Mutating a minibinder against a halobacterial GP-PDE domain protein

The binder covered a largely helical surface on a GP-PDE domain-containing protein from Halobacteria. Aromatic and small aliphatic side chains made up much of this patch, with arginines supplying positive charge.

Target sequence: MDQHGDIDWIQSQPIAHRGLHSTSVPENSIAACQRAITEGHAIELDVRLSADNTPVVFHDETLSRLTETTGTVANHTWDELQDLRLAGTDERIPRLQDVLELIDGAEPLCIEIKNDDRPGELEAAVIGVLDNYDGPFAVQSFNPLSLGYIRAHRPRWPRGQLSGSFSQVDGLAYYEKFTLERLAANIHSRPQFIGYRCTDLPYWPVTAHQKLGLPILAWTVQTPAELQHARNHADNVIFEEIRL

Starting binder, 64 residues: MSFGEEIYSLMMDFVKKHPDVDEEDLDEIFELLYEAYYLYMNGNPEKARELLEEIKEKMRAYDR

Co-folded model of the target and the binder:
């Protein structure tokens, strides 16, 4: 498992944020993944854990934005989740394994682990699914503890630290926001790339990591102006709403 | 404790200890700590340790 060649796509291939979604194709859906494959894009997806420890592909903690159901992903079993329609379409919430079966190595996959707390069950479940996958992938997270968990258990897997301004985030102490924005936890988690909010670039800690050889991904690029900005200050993009 | 763990610990403790220090001053300390970490990771551990002791002296000035 030589990882050098496995991450060249991180610098060179635009990454479709939650698949290549549109008004008729929901984010984080099988259809969004298929569209990304057809257009030749790497695919970024969000993973959460169901009540019965099934990794599912879904961005929000709560179900109400994209389904007719209230409550959280964490409080529903896979059996309860699989019948929900995404954004009023025929698309359903996929399991991570369903997405892996569809993609089957056709395009690289960047998997965001959505854990706001101590790592454990979600990370272990994701490892259990990805251990059997032969296609190119990386994992990423805003939570450096999740990346530390992956580093400890699968040190050769490529890992990305996500960050940006935390000025509007509730529930974090000042020192936590300050150090997260400045990527201090990378000393422990040792990621292979950085994803930083496009509108917060340029920023000296990001530039410092870039000079150390880490690719910088700007997220989420949604307009031609943001694309130009990202090309000036980052190595690649996680994008939506634009054609590349 | 590894050199990296010491650097991280200093970063976290400094901001915790000095929530009222101007962010420009906090950033100056962070940039120096990153420089020491960079020296260590690029094979200059003696220079990294020398720089770190200088940084600690500068950090102590904020304790007064």

The binder's first helix lay against target Tyr174, Tyr175, Phe178, Thr179 and the stretch from Ala184 to His188. Its second helix shared part of that surface and also reached Arg182, Trp204, His209 and Leu212. Below, residues numbered up to 64 are the binder's, and higher numbers are the target's. Nothing here was measured: the structures were predicted, and each effect on binding was a computed judgment of the modelled interface.

The first design combined E31K and M41E. Binder Glu31 had rested on target Trp204, while Met41 only grazed Arg190. The calculation favored the pair, and it became the working design. Lys31 stayed on Trp204, Glu41 formed a salt bridge with Arg190, and binder Asp27 gained a hydrogen bond to Trp204. A carboxylate suits a neighboring arginine, and lysine can lie favorably along an indole ring, so either mutation could have helped. The new bridge did not persist in later models.

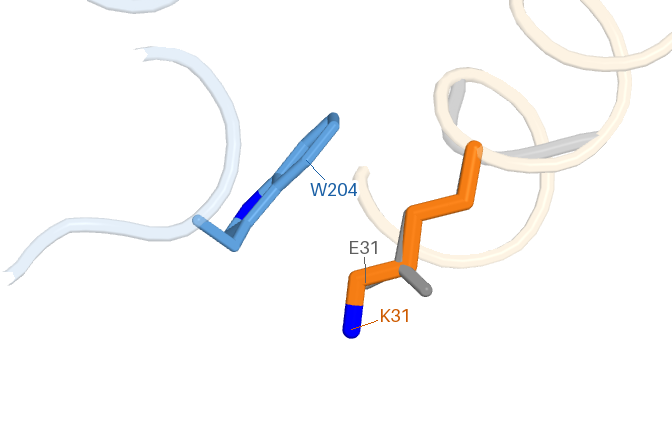
E31K beside Trp204, with the old side chain in gray, the new one in orange and the target in blue. In every panel, a dashed line is a polar contact in that particular model; some don't hold up in repeat predictions, and the text doesn't count them.

Next came E5I and I7L in the first helix. Glu5 had brushed target Ile187 and His188, and Ile7 had packed against Ile187. This design was strongly disfavored. Ile5 settled on His188 and Leu7 remained on Ile187, while binder Tyr8 lost Ile187 and Tyr37 picked up Leu212. These small rearrangements did not explain so large a setback.

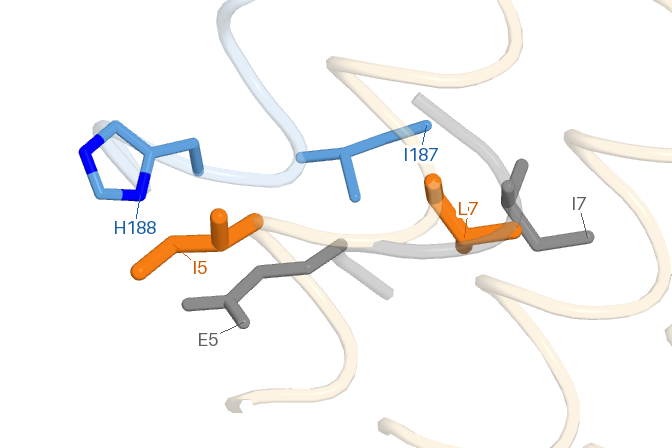
E5I and I7L with target Ile187 and His188.

E23F and L26F put aromatic rings on the second helix. Glu23 had hydrogen-bonded to target Tyr174, formed a salt bridge with Arg182 and touched Phe178, which Leu26 also contacted. The calculation came down heavily against the combination. Both new rings reached Phe178, but the polar links from position 23 were gone. Extra hydrophobic bulk was probably a poor exchange for them, although crowding at 26 could also have contributed.

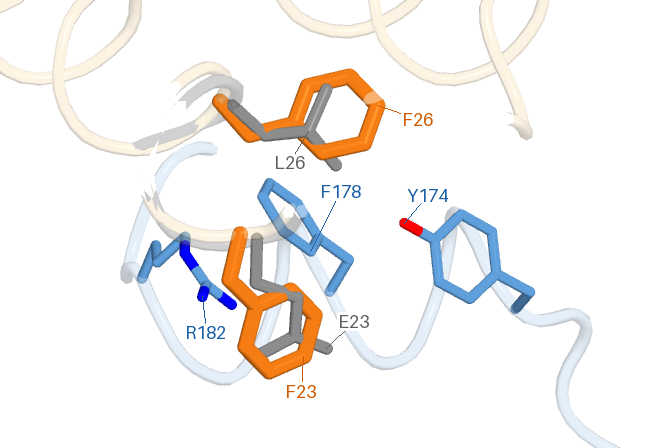
E23F and L26F near target Tyr174, Phe178 and Arg182.

Another design paired I7A with F30Y. Ile7 had covered target Ile187, and Phe30 had sat among Phe178, Thr179, Arg182 and Trp204. The result was disfavored by a wide margin, and the binder could not be placed reliably. Alanine may have left Ile187 less covered, or the added hydroxyl may have fitted badly in the enclosed site.

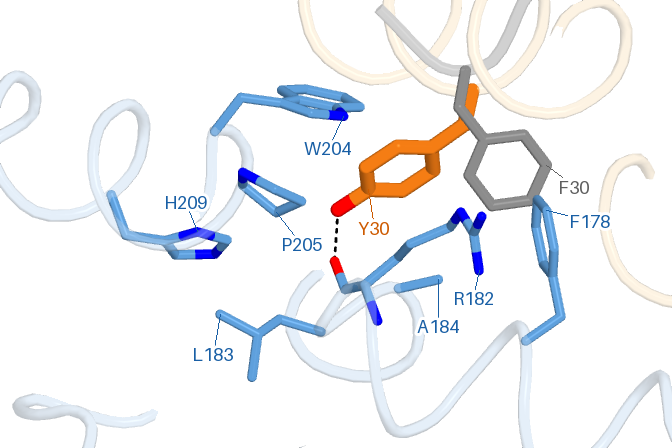
F30Y among target residues including Phe178, Arg182 and Trp204.

Y34F was then made together with R64Q. Tyr34 had packed on target Trp204 and His209 and hydrogen-bonded to the backbone of Arg182, Leu183 and Ala184; Arg64, at the binder's end, had no lasting target contact. Favored by the calculation, this became the working design, carrying E31K and M41E with it. Phe34 gave up the hydrogen bonds but packed against Ala184, Trp204 and His209, while Gln64 made no stable contact either. The hydroxyl was apparently dispensable, perhaps because its bonds scarcely repaid the cost of shedding water. An indirect effect of removing the terminal arginine could not be excluded.

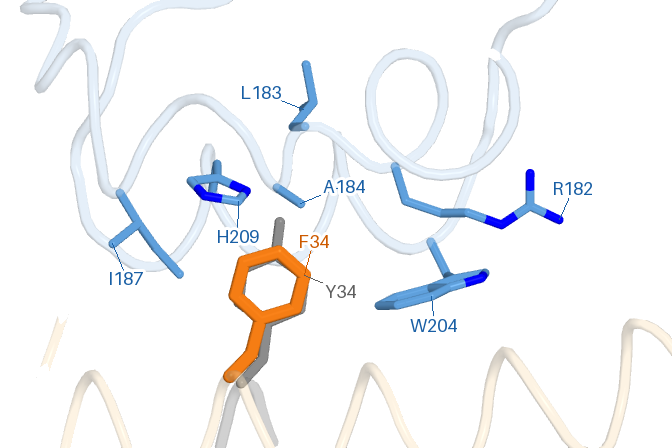
Y34F with the target's Arg182 to Ala184 segment, Trp204 and His209.

The following design carried F30R and Y38F. Phe30 had occupied its site between target Phe178 and Trp204, and Tyr38 by now hydrogen-bonded to His209 as well as touching Leu212. The calculation strongly disfavored it and gave no dependable binding geometry. Arginine would bring positive charge into a mostly nonpolar site beside Arg182, and Phe38 could not keep the hydrogen bond; either might have been costly.

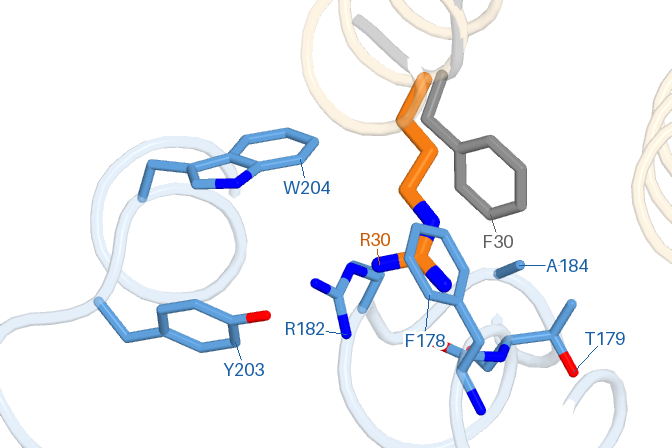
F30R laid onto the earlier design's pose, near target Phe178, Arg182 and Trp204.

F30Y returned, this time with K16E. Lys16 had lain against target Tyr175, and Phe30 against Phe178, Thr179, Arg182 and Trp204. This pairing too was heavily disfavored. Both replacements kept the same partners, so the contacts offered no explanation. Two poor designs containing Tyr30 cast suspicion on its hydroxyl, though neither tested it alone.

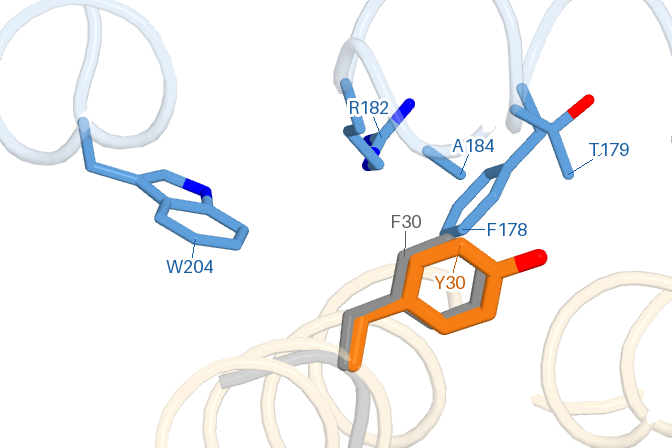
F30Y with target Phe178, Thr179, Arg182, Ala184 and Trp204.

E23D and Y37I altered the glutamate linking target Tyr174 and Arg182 and the tyrosine resting on Ile187. The calculation went sharply against them, leaving the binder's position uncertain. Aspartate keeps the charge but is a methylene shorter, and may not have reached both polar partners. Isoleucine also offers less surface than tyrosine and is less comfortable in a helix.

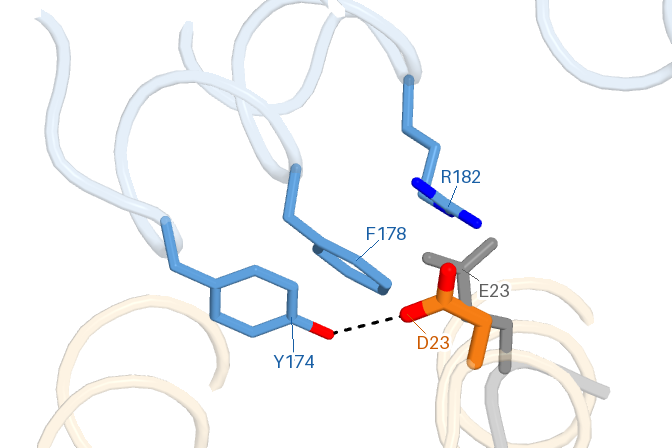
E23D near target Tyr174, Phe178 and Arg182.

Then came L26M with D27S. Leu26 had touched target Phe178, while Asp27 had bridged to Arg182 and both packed against and hydrogen-bonded to Trp204. Here the outcome was strongly disfavored, with no trustworthy model of the complex. Serine cannot form a salt bridge, which seemed the likelier problem, but the more flexible methionine could have shared the blame.

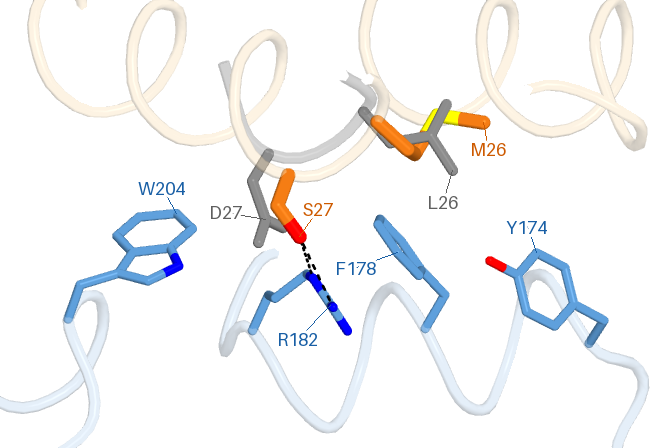
D27S and L26M with target Tyr174, Phe178, Arg182 and Trp204.

E23F was revisited alongside F30I. Glu23 had supplied polar links to target Tyr174 and Arg182, and Phe30 had packed between Phe178 and Trp204. The pair was disfavored by a long way, and no convincing placement emerged. Beyond the loss of the carboxylate, branched isoleucine probably could not fill the space of a flat ring.

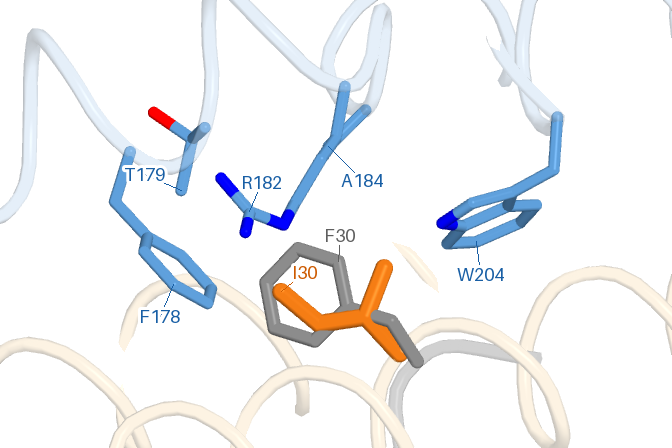
F30I among target Phe178, Thr179, Arg182, Ala184 and Trp204.

Y37K and E41L lay farther along the second helix, where Tyr37 had covered target Ile187 and Glu41 now only skimmed Arg190. The calculation markedly disfavored this design. Lys37 found no consistent partner, and Leu41 just reached Leu212. Elsewhere, binder Ile7 left Ile187, Phe34 left Ala184, and Asp27 lost its hydrogen bond to Trp204. Uncovering Ile187 may have loosened the fit more widely.

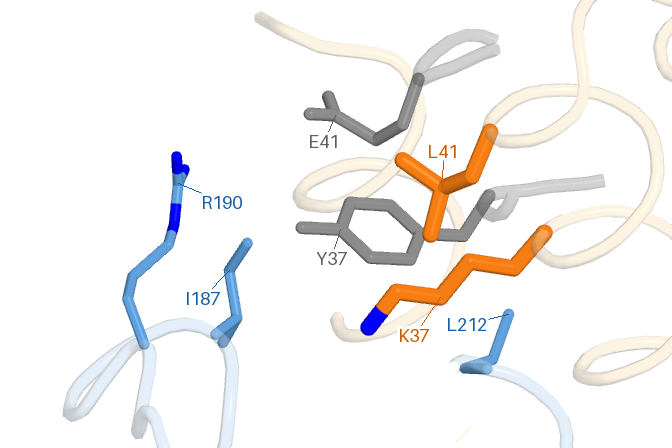
Y37K and E41L near target Ile187, Arg190 and Leu212.

F30G and F34S replaced the phenylalanines that both contacted target Trp204, with Phe30 also reaching Phe178 and Phe34 reaching Ala184 and His209. These mutations were strongly disfavored, and the modelled arrangement was unreliable. Removing both rings presumably hollowed out the interface, and glycine may have weakened the helix too.

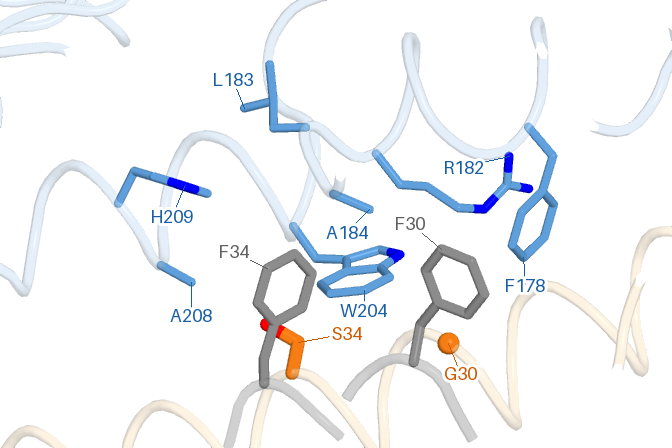
F34S and F30G with target residues including Phe178, Trp204 and His209.

A further design joined E23D to F34M. Glu23 had engaged target Tyr174, Phe178 and Arg182, and Phe34 had met Ala184, Trp204 and His209. Again the calculation was heavily against it and could not settle the binder's position. The shorter acid was a suspect once more, while methionine, though hydrophobic, lacks a rigid aromatic face.

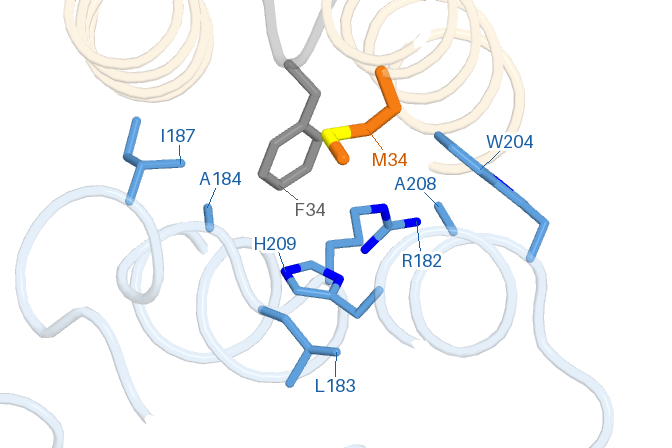
F34M near target Ala184, Ile187, Trp204 and His209.

V15Y was combined with F34N. Val15 had nestled among target Tyr174, Tyr175 and Phe178, and Phe34 had packed by Trp204 and His209. This combination was greatly disfavored and yielded no credible complex. Tyrosine may have been too large for the valine's niche, and asparagine too small and polar to replace the ring.

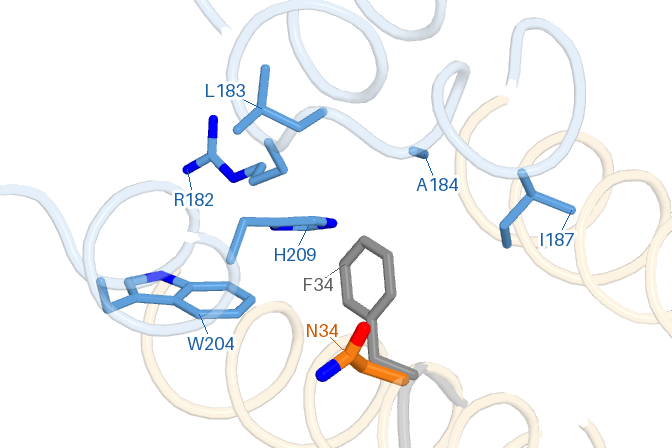
F34N laid onto the earlier design's pose, near target Ala184, Trp204 and His209.

Y8R and Y37Q exchanged tyrosines that had packed on target Ala184 and Ala185, and on Ile187, respectively. The calculation disfavored them, though less severely than the other rejected pairs. Arg8 only grazed the alanines and His188, whereas Gln37 still contacted Ile187. Binder Phe34 and Tyr38 lost their respective packing and hydrogen bond with His209. Flexible polar chains probably covered this nonpolar stretch less well than rings.

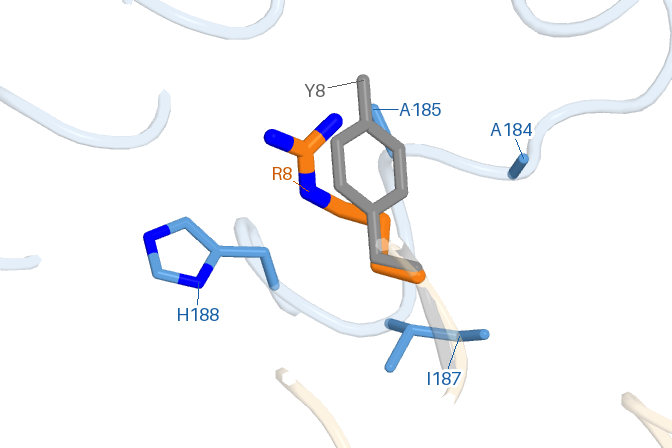
Y8R with target Ala184, Ala185, Ile187 and His188.

The best design overall carried E31K, Y34F, M41E and R64Q. It was favored over the starting binder, and its interface was predicted with confidence.

Final binder: MSFGEEIYSLMMDFVKKHPDVDEEDLDEIFKLLFEAYYLYENGNPEKARELLEEIKEKMRAYDQ

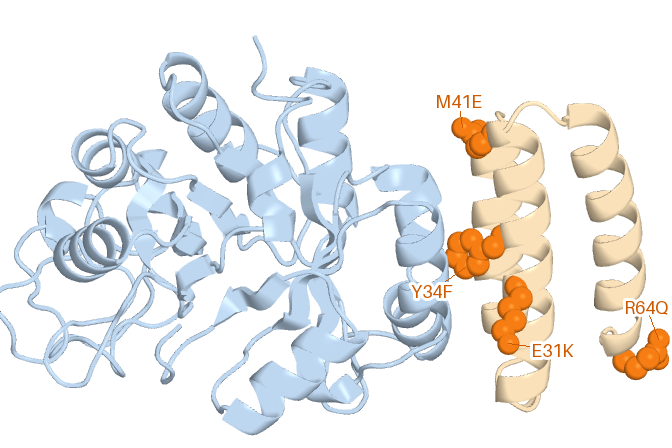
The final complex, with the target in pale blue, the binder in pale orange and the mutated side chains as orange spheres.

Because mutations always came in pairs, the preferences at single positions remained inferences. The predictions favored a binder with phenylalanines at 30 and 34 against target Phe178, Ala184 and Trp204, and with Glu23 and Asp27 pairing with Arg182 while hydrogen-bonding to Tyr174 and Trp204, respectively. Around that center they favored compact Val15 and Leu26 by Phe178, Tyr8 over the target's alanines, nonpolar cover for Ile187 from Ile7, Met11 and Tyr37, and Tyr38 by His209. Lys31 and Glu41 suited the edges. The changes to avoid, by these predictions, were shortening or neutralizing the acids at 23 and 27, replacing the central rings with smaller, flexible or charged side chains, adding a hydroxyl at 30, and trading the tyrosines at 8 and 37 for polar chains.